The target is a DUF1330 domain-containing protein from Mycolicibacterium.

Target sequence: MNGERPDLEALSRLPADRPVVMVNLMKFTAQGRDGYQRYVDEATPHLKRIGARVRYAGDRRESVLGSDVWWDAIMVVEYPSPQAFIDMVTDPGYRDAHRLRNDALERHELIATTAWS

Starting antibody Fv, with each chain numbered sequentially: VH: EVQLQESGPSLVKPSQTLSLTCSVTGDSVNNGLWSWIRKFPGNKLEYMGYIGLFNSVYYHPSLKSRISITRDTSKNQHYLQLSSVTTEDTATYYCANEFLEYWGEGTLVTVSA VL: DIVLTQSPATLSVTPGDSVSLSCRASQSVENPLHWYQQKSHESPRLLIKYASKSESGIPSRFSGSGSGTDFTLSINSVETEDFGMYFCQQSSPHSDTFGGGTKLEIK

Predicted structure:
Amino acid sequence: MNGERPDLEALSRLPADRPVVMVNLMKFTAQGRDGYQRYVDEATPHLKRIGARVRYAGDRRESVLGSDVWWDAIMVVEYPSPQAFIDMVTDPGYRDAHRLRNDALERHELIATTAWS
Amino acid sequence: EVQLQESGPSLVKPSQTLSLTCSVTGDSVNNGLWSWIRKFPGNKLEYMGYIGLFNSVYYHPSLKSRISITRDTSKNQHYLQLSSVTTEDTATYYCANEFLEYWGEGTLVTVSA
Amino acid sequence: DIVLTQSPATLSVTPGDSVSLSCRASQSVENPLHWYQQKSHESPRLLIKYASKSESGIPSRFSGSGSGTDFTLSINSVETEDFGMYFCQQSSPHSDTFGGGTKLEIK
């Protein structure tokens, strides 16, 4: 399932020397917010190590235009390069964080973006 | 530009709790990680811990039983509490942002009877 | 924890000299290593991040190199404003440590 493993080949098509901004769209399981807190606790040292910055995190509240969406929360994380993201997710030490994240989420999408310049 | 400023008592008695405030301007304490570092006499630096997303905390193992880092987003401040202090906790205490790019001016805290 | 050993402990130089400061890690640092300057009565100042990337506003005479366990901060043509303490720092997951520092002083 795409949500369980990032498509690392997709990242190779991005500029290697520029930041990548990952948009995380997440729907939690019934008990998933506590589990996601444990994921954040485990993942934060890895994000810090590779220089990633959380630019925004928030809950979905109101649909102001358009129809309702499926996700409960959004998290926007800037990685200094596509390789920085790859290094984090392929680190054996990240394995416990990856498991905690998968267990907390009913549905998720992770979209690589680059800033409008 | 992010600016940080420590405040709190300069003298604390042994066995008491040391409480310090870091006031932040130019960024929100709800964004990223916010760290505490101390410098002992003799120029030794120790990374004490941080608070980050969803109140996730990290504490140096040697301090884990005595340290608490919290924040108040309405005041844009974060806080250090260190309980049961001894003279060995005498140090200059700094707050800093996520990647230690911006540091406060530091505040000397002396622990003595 | 990963121990960072800085050498020499003190380095006495004349302004205009070029110098190298060493930081050695007790195990390979796959995570970035960073360098800070701290002058008397001032807060630490980030100079070099990720072993070799200069922080914005840092004079070009400062440069960093190295990987694994051996890292170097180089200062070409030391100026009088450069005297003070220099620290290396690493942030492996679950381990954030500083080196013991090198004092750069006038000869």
């Amino acid at each position: 399932m795409n949500g369980e493993r990032p498509d690392l080949e997709a990242l190779s098509r991005l500029p290697a020397d520029r930041p990548v901004v990952m948009v995380n769209l997440m729907k939690f399981t019934a008990q998933g917010r506590d589990g996601y807190q444990r994921y954040v606790d485990e993942a934060t040292p890895h994000l810090k190590r590779i220089g990633a910055r959380v630019r925004y995190a928030g809950d979905r509240r109101e649909s102001v235009l358009g129809s309702d969406v499926w996700w409960d929360a959004i998290m926007v994380v800037e990685y200094p390069s596509p390789q920085a993201f790859i290094d984090m997710v392929t680190d054996p030490g990240y394995r416990d964080a990856h498991r905690l994240r998968n267990d907390a989420l009913e549905r998720h999408e992770l979209i690589a973006t680059t800033a409008w310049s | 530009e992010v600016q940080l400023q420590e405040s709190g008592p300069s003298l604390v008695k042994p066995s008491q709790t040391l409480s310090l405030t870091c006031s932040v301007t130019g960024d929100s304490v709800n964004n990223g990680l916010w760290s505490w570092i101390r410098k002992f006499p003799g120029n030794k630096l120790e990374y004490m811990g941080y608070i980050g997303l969803f109140n996730s905390v990290y504490y140096h193992p040697s301090l884990k039983s005595r340290i608490s880092i919290t924040r108040d987003t309405s005041k844009n401040q974060h806080y250090l509490q260190l309980s049961s202090v001894t003279t060995e906790d005498t140090a200059t205490y700094y707050c800093a942002n996520e990647f230690l790019e911006y540091w406060g001016e530091g505040t000397l805290v002396t622990v003595s009877a | 924890d990963i121990v960072l050993t800085q050498s020499p402990a003190t380095l006495s130089v004349t302004p205009g000299d070029s110098v190298s400061l060493s930081c050695r890690a007790s195990q390979s640092v796959e995570n970035p290593l960073h360098w800070y300057q701290q002058k008397s009565h001032e807060s630490p100042r980030l100079l070099i991040k990720y072993a070799s990337k200069s922080e914005s506003g840092i004079p070009s005479r400062f440069s960093g190199s190295g990987s694994g366990t051996d890292f170097t901060l180089s200062i070409n043509s030391v100026e009088t404003e450069d005297f003070g303490m220099y620290f290396c720092q690493q942030s492996s997951p679950h381990s954030d440590t500083f080196g013991g520092g090198t004092k750069l002083e006038i000869k």

All structures and binding outcomes here were predicted by computer, and none was measured.

The heavy Ser56→Arg + heavy Phe99→His mutant was predicted to bind more avidly than the starting antibody. In CDR-H2, Ser56 had hydrogen-bonded to target Asp41, whereas arginine formed a salt bridge with it and lay against target Gln37. In CDR-H3, histidine kept the phenylalanine's packing on target Lys48 and Gly51, lost Arg53, and added hydrogen bonds to the backbone of Gly51 and Ala52. Either polar gain could have helped, and the pair became the working design.

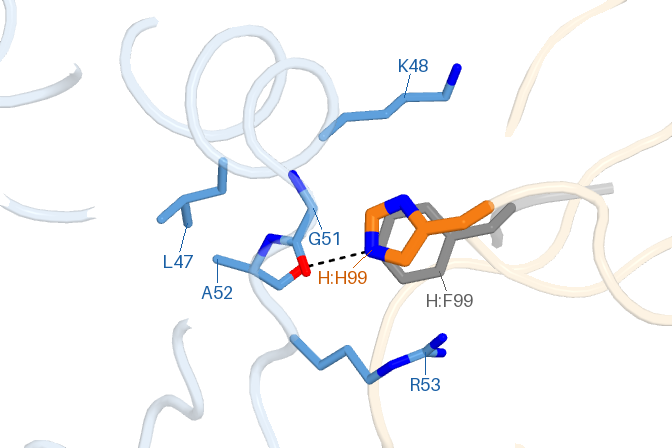
Heavy Phe99→His near target Lys48, Gly51, Ala52 and Arg53, with the old side chain gray, the new one orange and target residues blue. These views use one predicted model apiece and draw its polar contacts as dashes; a bond that most other predictions lack is treated as absent in the text.

Computationally, the binder carrying light Pro93→Leu + light Asp96→Gln compared unfavorably with the working design. Both positions sit in CDR-L3. Pro93 had rested on target His46 and Arg49, and Asp96 had formed a salt bridge with target Lys48. The antibody now bound in a different pose, with leucine against target Glu42 and glutamine without a stable partner. Neither change was kept.

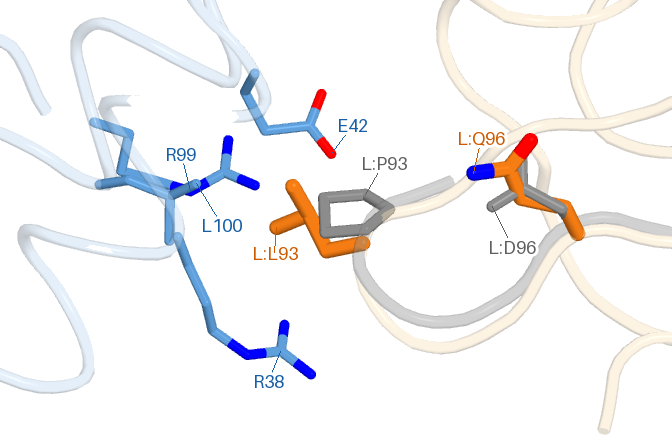
Light Pro93→Leu + light Asp96→Gln near target Arg38, Glu42, Arg99 and Leu100, with the old binder laid onto the new pose.

With heavy Asn31→Gly + light Pro32→Asn in place, the target was predicted to be engaged less well than by the working design. Asn31, in CDR-H1, had only brushed target Val54 and Arg55, and glycine brushed Val54 alone. The new CDR-L1 asparagine sat more closely on target Arg49, while light Pro93 left target His46. These small shifts offered no clear explanation, and the pair was dropped.

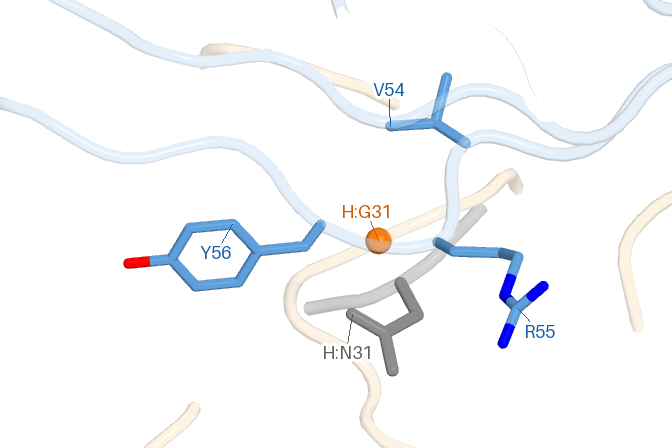
Heavy Asn31→Gly near target Val54, Arg55 and Tyr56.

The heavy Phe54→Met + light Asp96→Glu mutant was expected to bind far less avidly than the working design. Phe54, in CDR-H2, had covered target Tyr36 and Val40, and Asp96 had paired with target Lys48. The changes preserved hydrophobicity and charge, respectively, yet the mutant could not be placed reliably on the target. With no contacts to inspect, neither change could be singled out, and both were discarded.

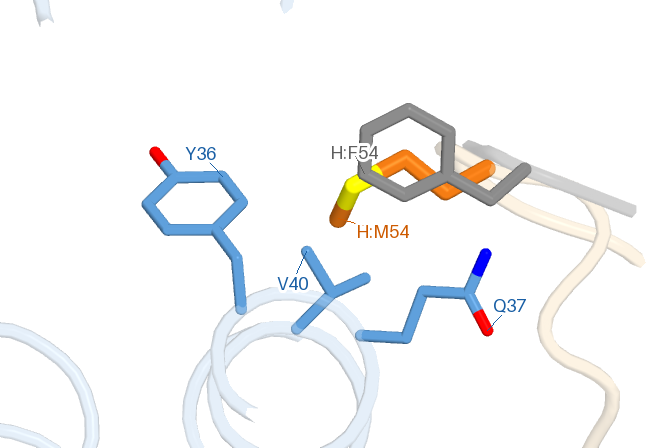
Heavy Phe54→Met near target Tyr36, Gln37 and Val40, with the mutant laid onto the earlier design's pose.

In the calculation, the binder carrying heavy Tyr50→Trp + heavy Asn97→Gln bound less favorably than the working design. Tryptophan lay against target Thr44 and Lys48, just as the CDR-H2 tyrosine had. At the base of CDR-H3, Asn97 had lacked a lasting contact, and glutamine only grazed target Arg53. The contacts did not account for the decline, and the working design stayed as it was.

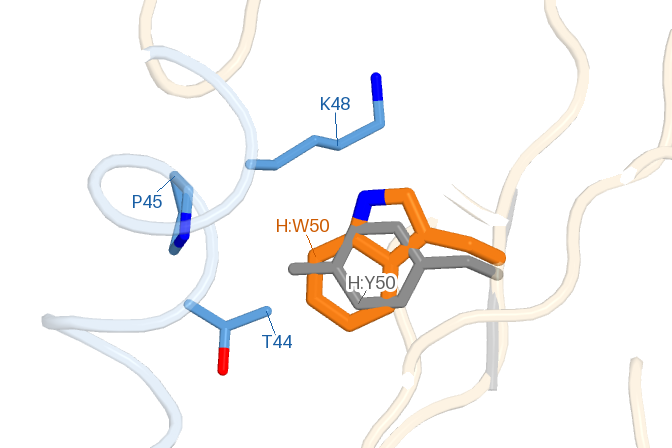
Heavy Tyr50→Trp near target Thr44, Pro45 and Lys48.

With heavy Leu33→Trp in place, the modelled antibody engaged the target better than the working design did. The CDR-H1 leucine had packed against target Thr44 and Lys48, and tryptophan extended that footprint to Leu47. Its broad ring probably covered this face of the target helix more completely. Heavy Arg56 also gained a hydrogen bond to target Gln37, and heavy Glu98 one to the backbone of target Val54, although heavy His99 lost its bond to target Gly51. Trp33 joined the working design.

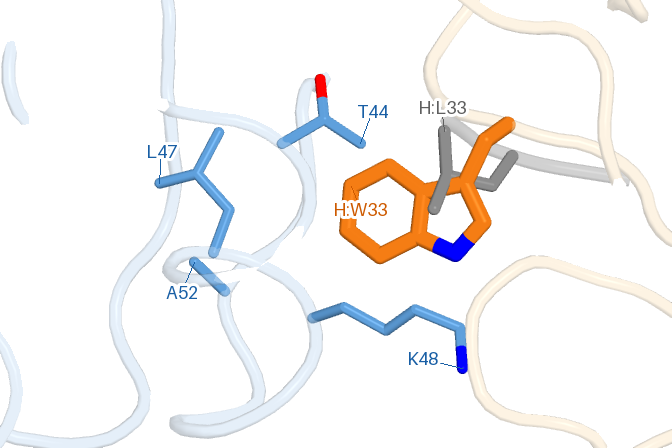
Heavy Leu33→Trp near target Thr44, Leu47, Lys48 and Ala52.

The heavy Tyr50→Ala mutant was predicted to bind far less avidly than the working design. Removing the ring that had rested on target Thr44 and Lys48 left no trustworthy model of the complex. Because this was the only change, it suggested that the tyrosine was a central support, leaving a space that a methyl group could not fill. Tyr50 was retained.

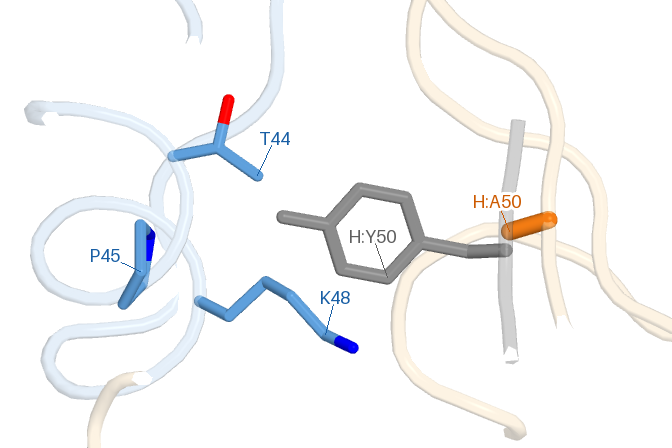
Heavy Tyr50→Ala near target Thr44, Pro45 and Lys48.

Computationally, the binder carrying heavy His99→Tyr compared very unfavorably with the working design. Histidine had been hydrogen-bonding to the backbone of target Lys48 and Ala52. Tyrosine bonded to Leu47 and Ala52 instead, and still packed on Lys48, Gly51 and Arg53. Elsewhere, heavy Arg56 and Glu98 lost their newly gained hydrogen bonds. The longer side chain may have nudged the antibody out of position, though the local contacts hardly explained so large a drop. His99 stayed.

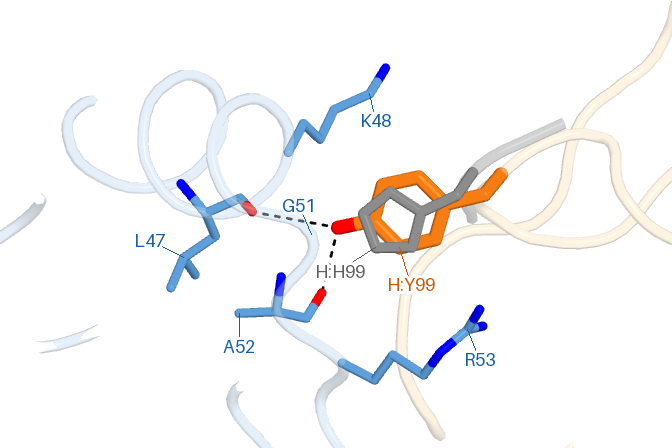
Heavy His99→Tyr near target Leu47, Lys48, Gly51, Ala52 and Arg53.

With light Tyr50→Leu + light Asp96→Ser in place, predicted engagement was far worse than for the working design. Light Tyr50, in CDR-L2, had lain against target Ile50 and hydrogen-bonded to the backbone of Gly51. Leucine, whose side chain cannot make such a bond, merely skimmed target Arg49. Serine gave up the salt bridge to target Lys48, and heavy Arg56 lost its hold on target Gln37 and Val40. The loss of two polar anchors together probably explained the fall, and the mutant was set aside.

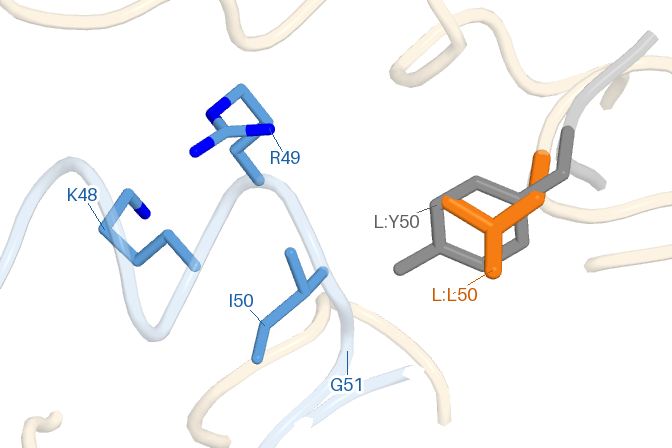
Light Tyr50→Leu near target Lys48, Arg49, Ile50 and Gly51.

The heavy Asn31→Pro + heavy Tyr50→Phe mutant was expected to bind less avidly than the working design. By this stage Asn31 was hydrogen-bonded to the backbone of target Arg55, and proline traded that bond for packing on target Val54 and Tyr56. Phenylalanine kept the tyrosine's contacts with target Thr44 and Lys48, while heavy Arg56 again slipped from target Gln37 and Val40. The lost backbone bond was a plausible cost, but so was the missing hydroxyl. Neither change went forward.

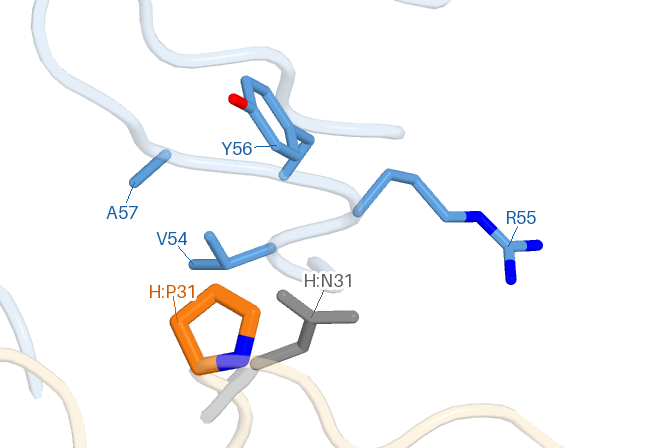
Heavy Asn31→Pro near target Val54, Arg55, Tyr56 and Ala57.

In the model, the binder carrying heavy Asn97→Leu bound less favorably than the working design. Asparagine had made only glancing contact with target Arg53, and leucine made no persistent contact at all. So little changed at the interface that the cause may have lain within the antibody, perhaps in how this residue supported CDR-H3. Asn97 was kept.

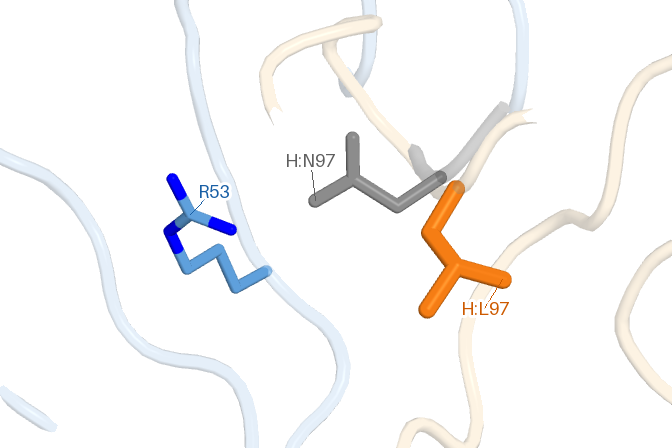
Heavy Asn97→Leu near target Arg53.

With heavy Glu98→Asp + light Pro32→Ala in place, the target was predicted to be engaged better than by the working design. The CDR-H3 glutamate had formed salt bridges with target Arg53 and Arg55 and bonded to the backbone of Val54, whereas the shorter aspartate held only Arg53. Alanine touched target Arg49 more lightly than proline had, but nearby light Glu30 gained a salt bridge to that arginine. The new pairing may have outweighed the losses, though neither change was tested alone. Both entered the working design.

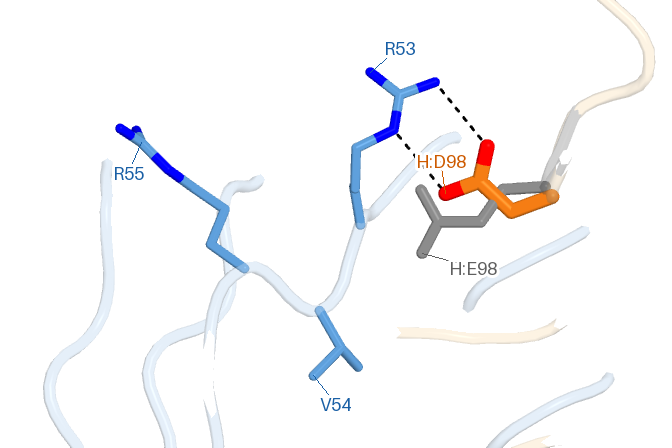
Heavy Glu98→Asp near target Arg53, Val54 and Arg55.

The heavy Phe54→Val + heavy Asp98→Arg mutant was computed to bind far less avidly than the working design. No dependable pose emerged. Valine offered less reach toward target Tyr36, Gln37 and Val40, which phenylalanine had covered, and arginine put a positive charge where aspartate had paired with target Arg53. Lost packing, repulsion or both could have been responsible, and the pair was rejected.

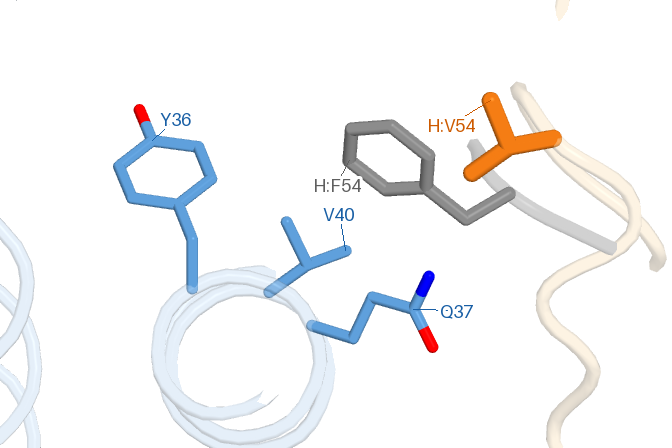
Heavy Phe54→Val near target Tyr36, Gln37 and Val40, with the mutant laid onto the earlier design's pose.

Computationally, the binder carrying heavy Trp33→Val + light Pro93→Tyr compared unfavorably with the working design. Where tryptophan had spanned target Thr44, Leu47 and Lys48, valine scarcely reached Thr44. Tyrosine, despite its size, only brushed target Pro45, while proline had rested on both Pro45 and Arg49. The result fitted the earlier benefit of a large ring at heavy position 33, although both sites lost packing. The working design was unchanged.

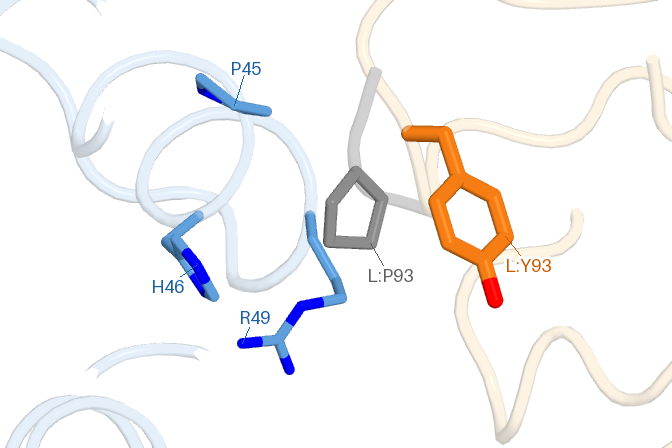
Light Pro93→Tyr near target Pro45, His46 and Arg49.

With light Asp96→Gln in place, the modelled antibody engaged the target less well than the working design did. This change now appeared on its own, and the salt bridge to target Lys48 gave way to a faint contact. New interactions, including a backbone hydrogen bond from heavy Asp98 to that lysine, did not compensate. A neutral amide was apparently a poor substitute for the negative charge, so Asp96 remained.

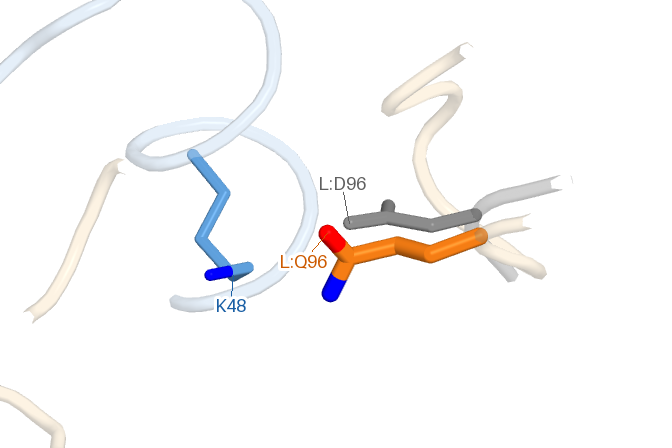
Light Asp96→Gln near target Lys48.

The heavy Phe54→Met + light Pro93→Asp mutant was predicted to bind more avidly than the working design. Methionine kept target Tyr36 and Gln37, and neighboring heavy Leu53 took over Val40. Aspartate sat only loosely by target Pro45 and Lys48, but light His94 regained its packing on Pro45. An extra negative charge near target Lys48 and Arg49 may have helped, although no new salt bridge appeared. Both changes were carried forward. Since methionine was tolerated here, the earlier collapse may have come from light Asp96→Glu, though the rest of the antibody differed too.

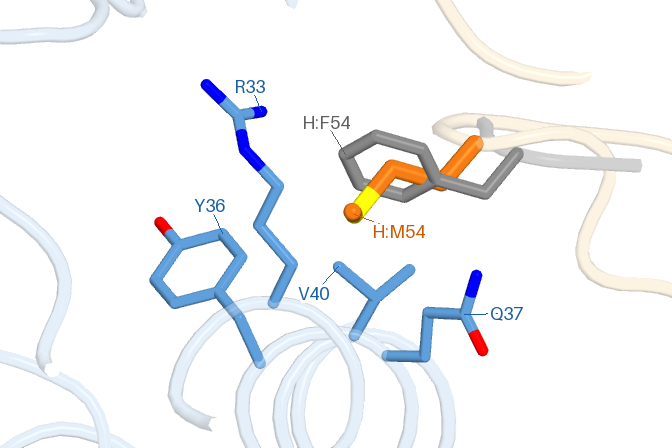
Heavy Phe54→Met near target Arg33, Tyr36, Gln37 and Val40.

In the calculation, the binder carrying heavy Tyr50→His + light Ala32→Tyr bound less favorably than the working design. Histidine only skimmed target Thr44 and Lys48, losing the tyrosine's firm seat on Thr44. The new light-chain tyrosine contacted target Arg49, as alanine had, and added Ile50. However, light Glu30 lost its salt bridge to Arg49, and light Tyr50 its bond to the backbone of target Lys48. The added packing seemed not to repay these losses, and the mutant was not adopted.

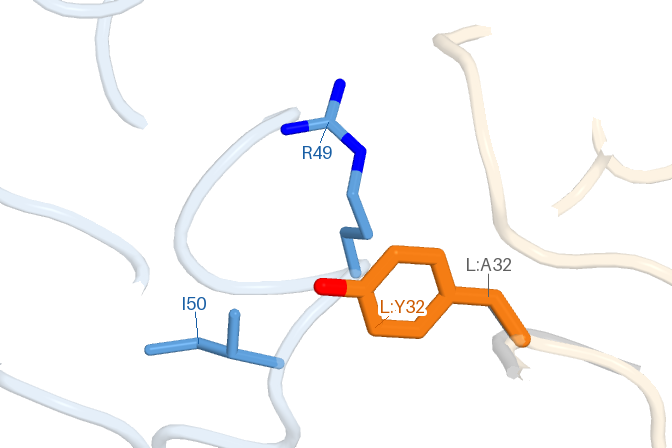
Light Ala32→Tyr near target Arg49 and Ile50.

The best design overall carried heavy Leu33→Trp + Phe54→Met + Ser56→Arg + Glu98→Asp + Phe99→His and light Pro32→Ala + Pro93→Asp. It had a confidently modelled interface and was predicted to bind far better than the starting antibody.

Final sequence: VH: EVQLQESGPSLVKPSQTLSLTCSVTGDSVNNGWWSWIRKFPGNKLEYMGYIGLMNRVYYHPSLKSRISITRDTSKNQHYLQLSSVTTEDTATYYCANDHLEYWGEGTLVTVSA VL: DIVLTQSPATLSVTPGDSVSLSCRASQSVENALHWYQQKSHESPRLLIKYASKSESGIPSRFSGSGSGTDFTLSINSVETEDFGMYFCQQSSDHSDTFGGGTKLEIK

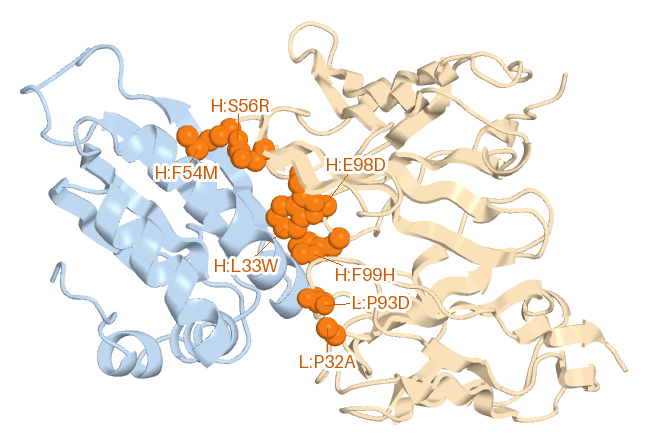
The whole final complex, with the target pale blue, the binder pale orange and side chains that differ from the start as orange spheres.

Taken together, the predictions favored a binder that covered the target helix around Thr44, Leu47 and Lys48 with aromatic rings, namely tryptophan at heavy 33 and tyrosine at heavy 50. They favored complementary charges around that core: light Asp96 for target Lys48, light Glu30 for Arg49, heavy Asp98 and Glu101 for Arg53, and heavy Arg56 for Asp41. Exposed target backbone was met by hydrogen-bonding residues, with heavy His99 at Ala52, light Tyr50 at Lys48 and Gly51, and heavy Asn31 at Arg55. Hydrophobic heavy Leu53 and Met54 covered the patch formed by target Tyr36, Gln37 and Val40.

The clearest things to avoid, each predicted to hurt on its own, were alanine at heavy 50, tyrosine at heavy 99, leucine at heavy 97 and neutral glutamine at light 96. Paired changes argued more tentatively against small side chains at heavy 33 and 54, a positive charge facing target Arg53, the loss of light Tyr50, and bulky residues at light 32 and 93.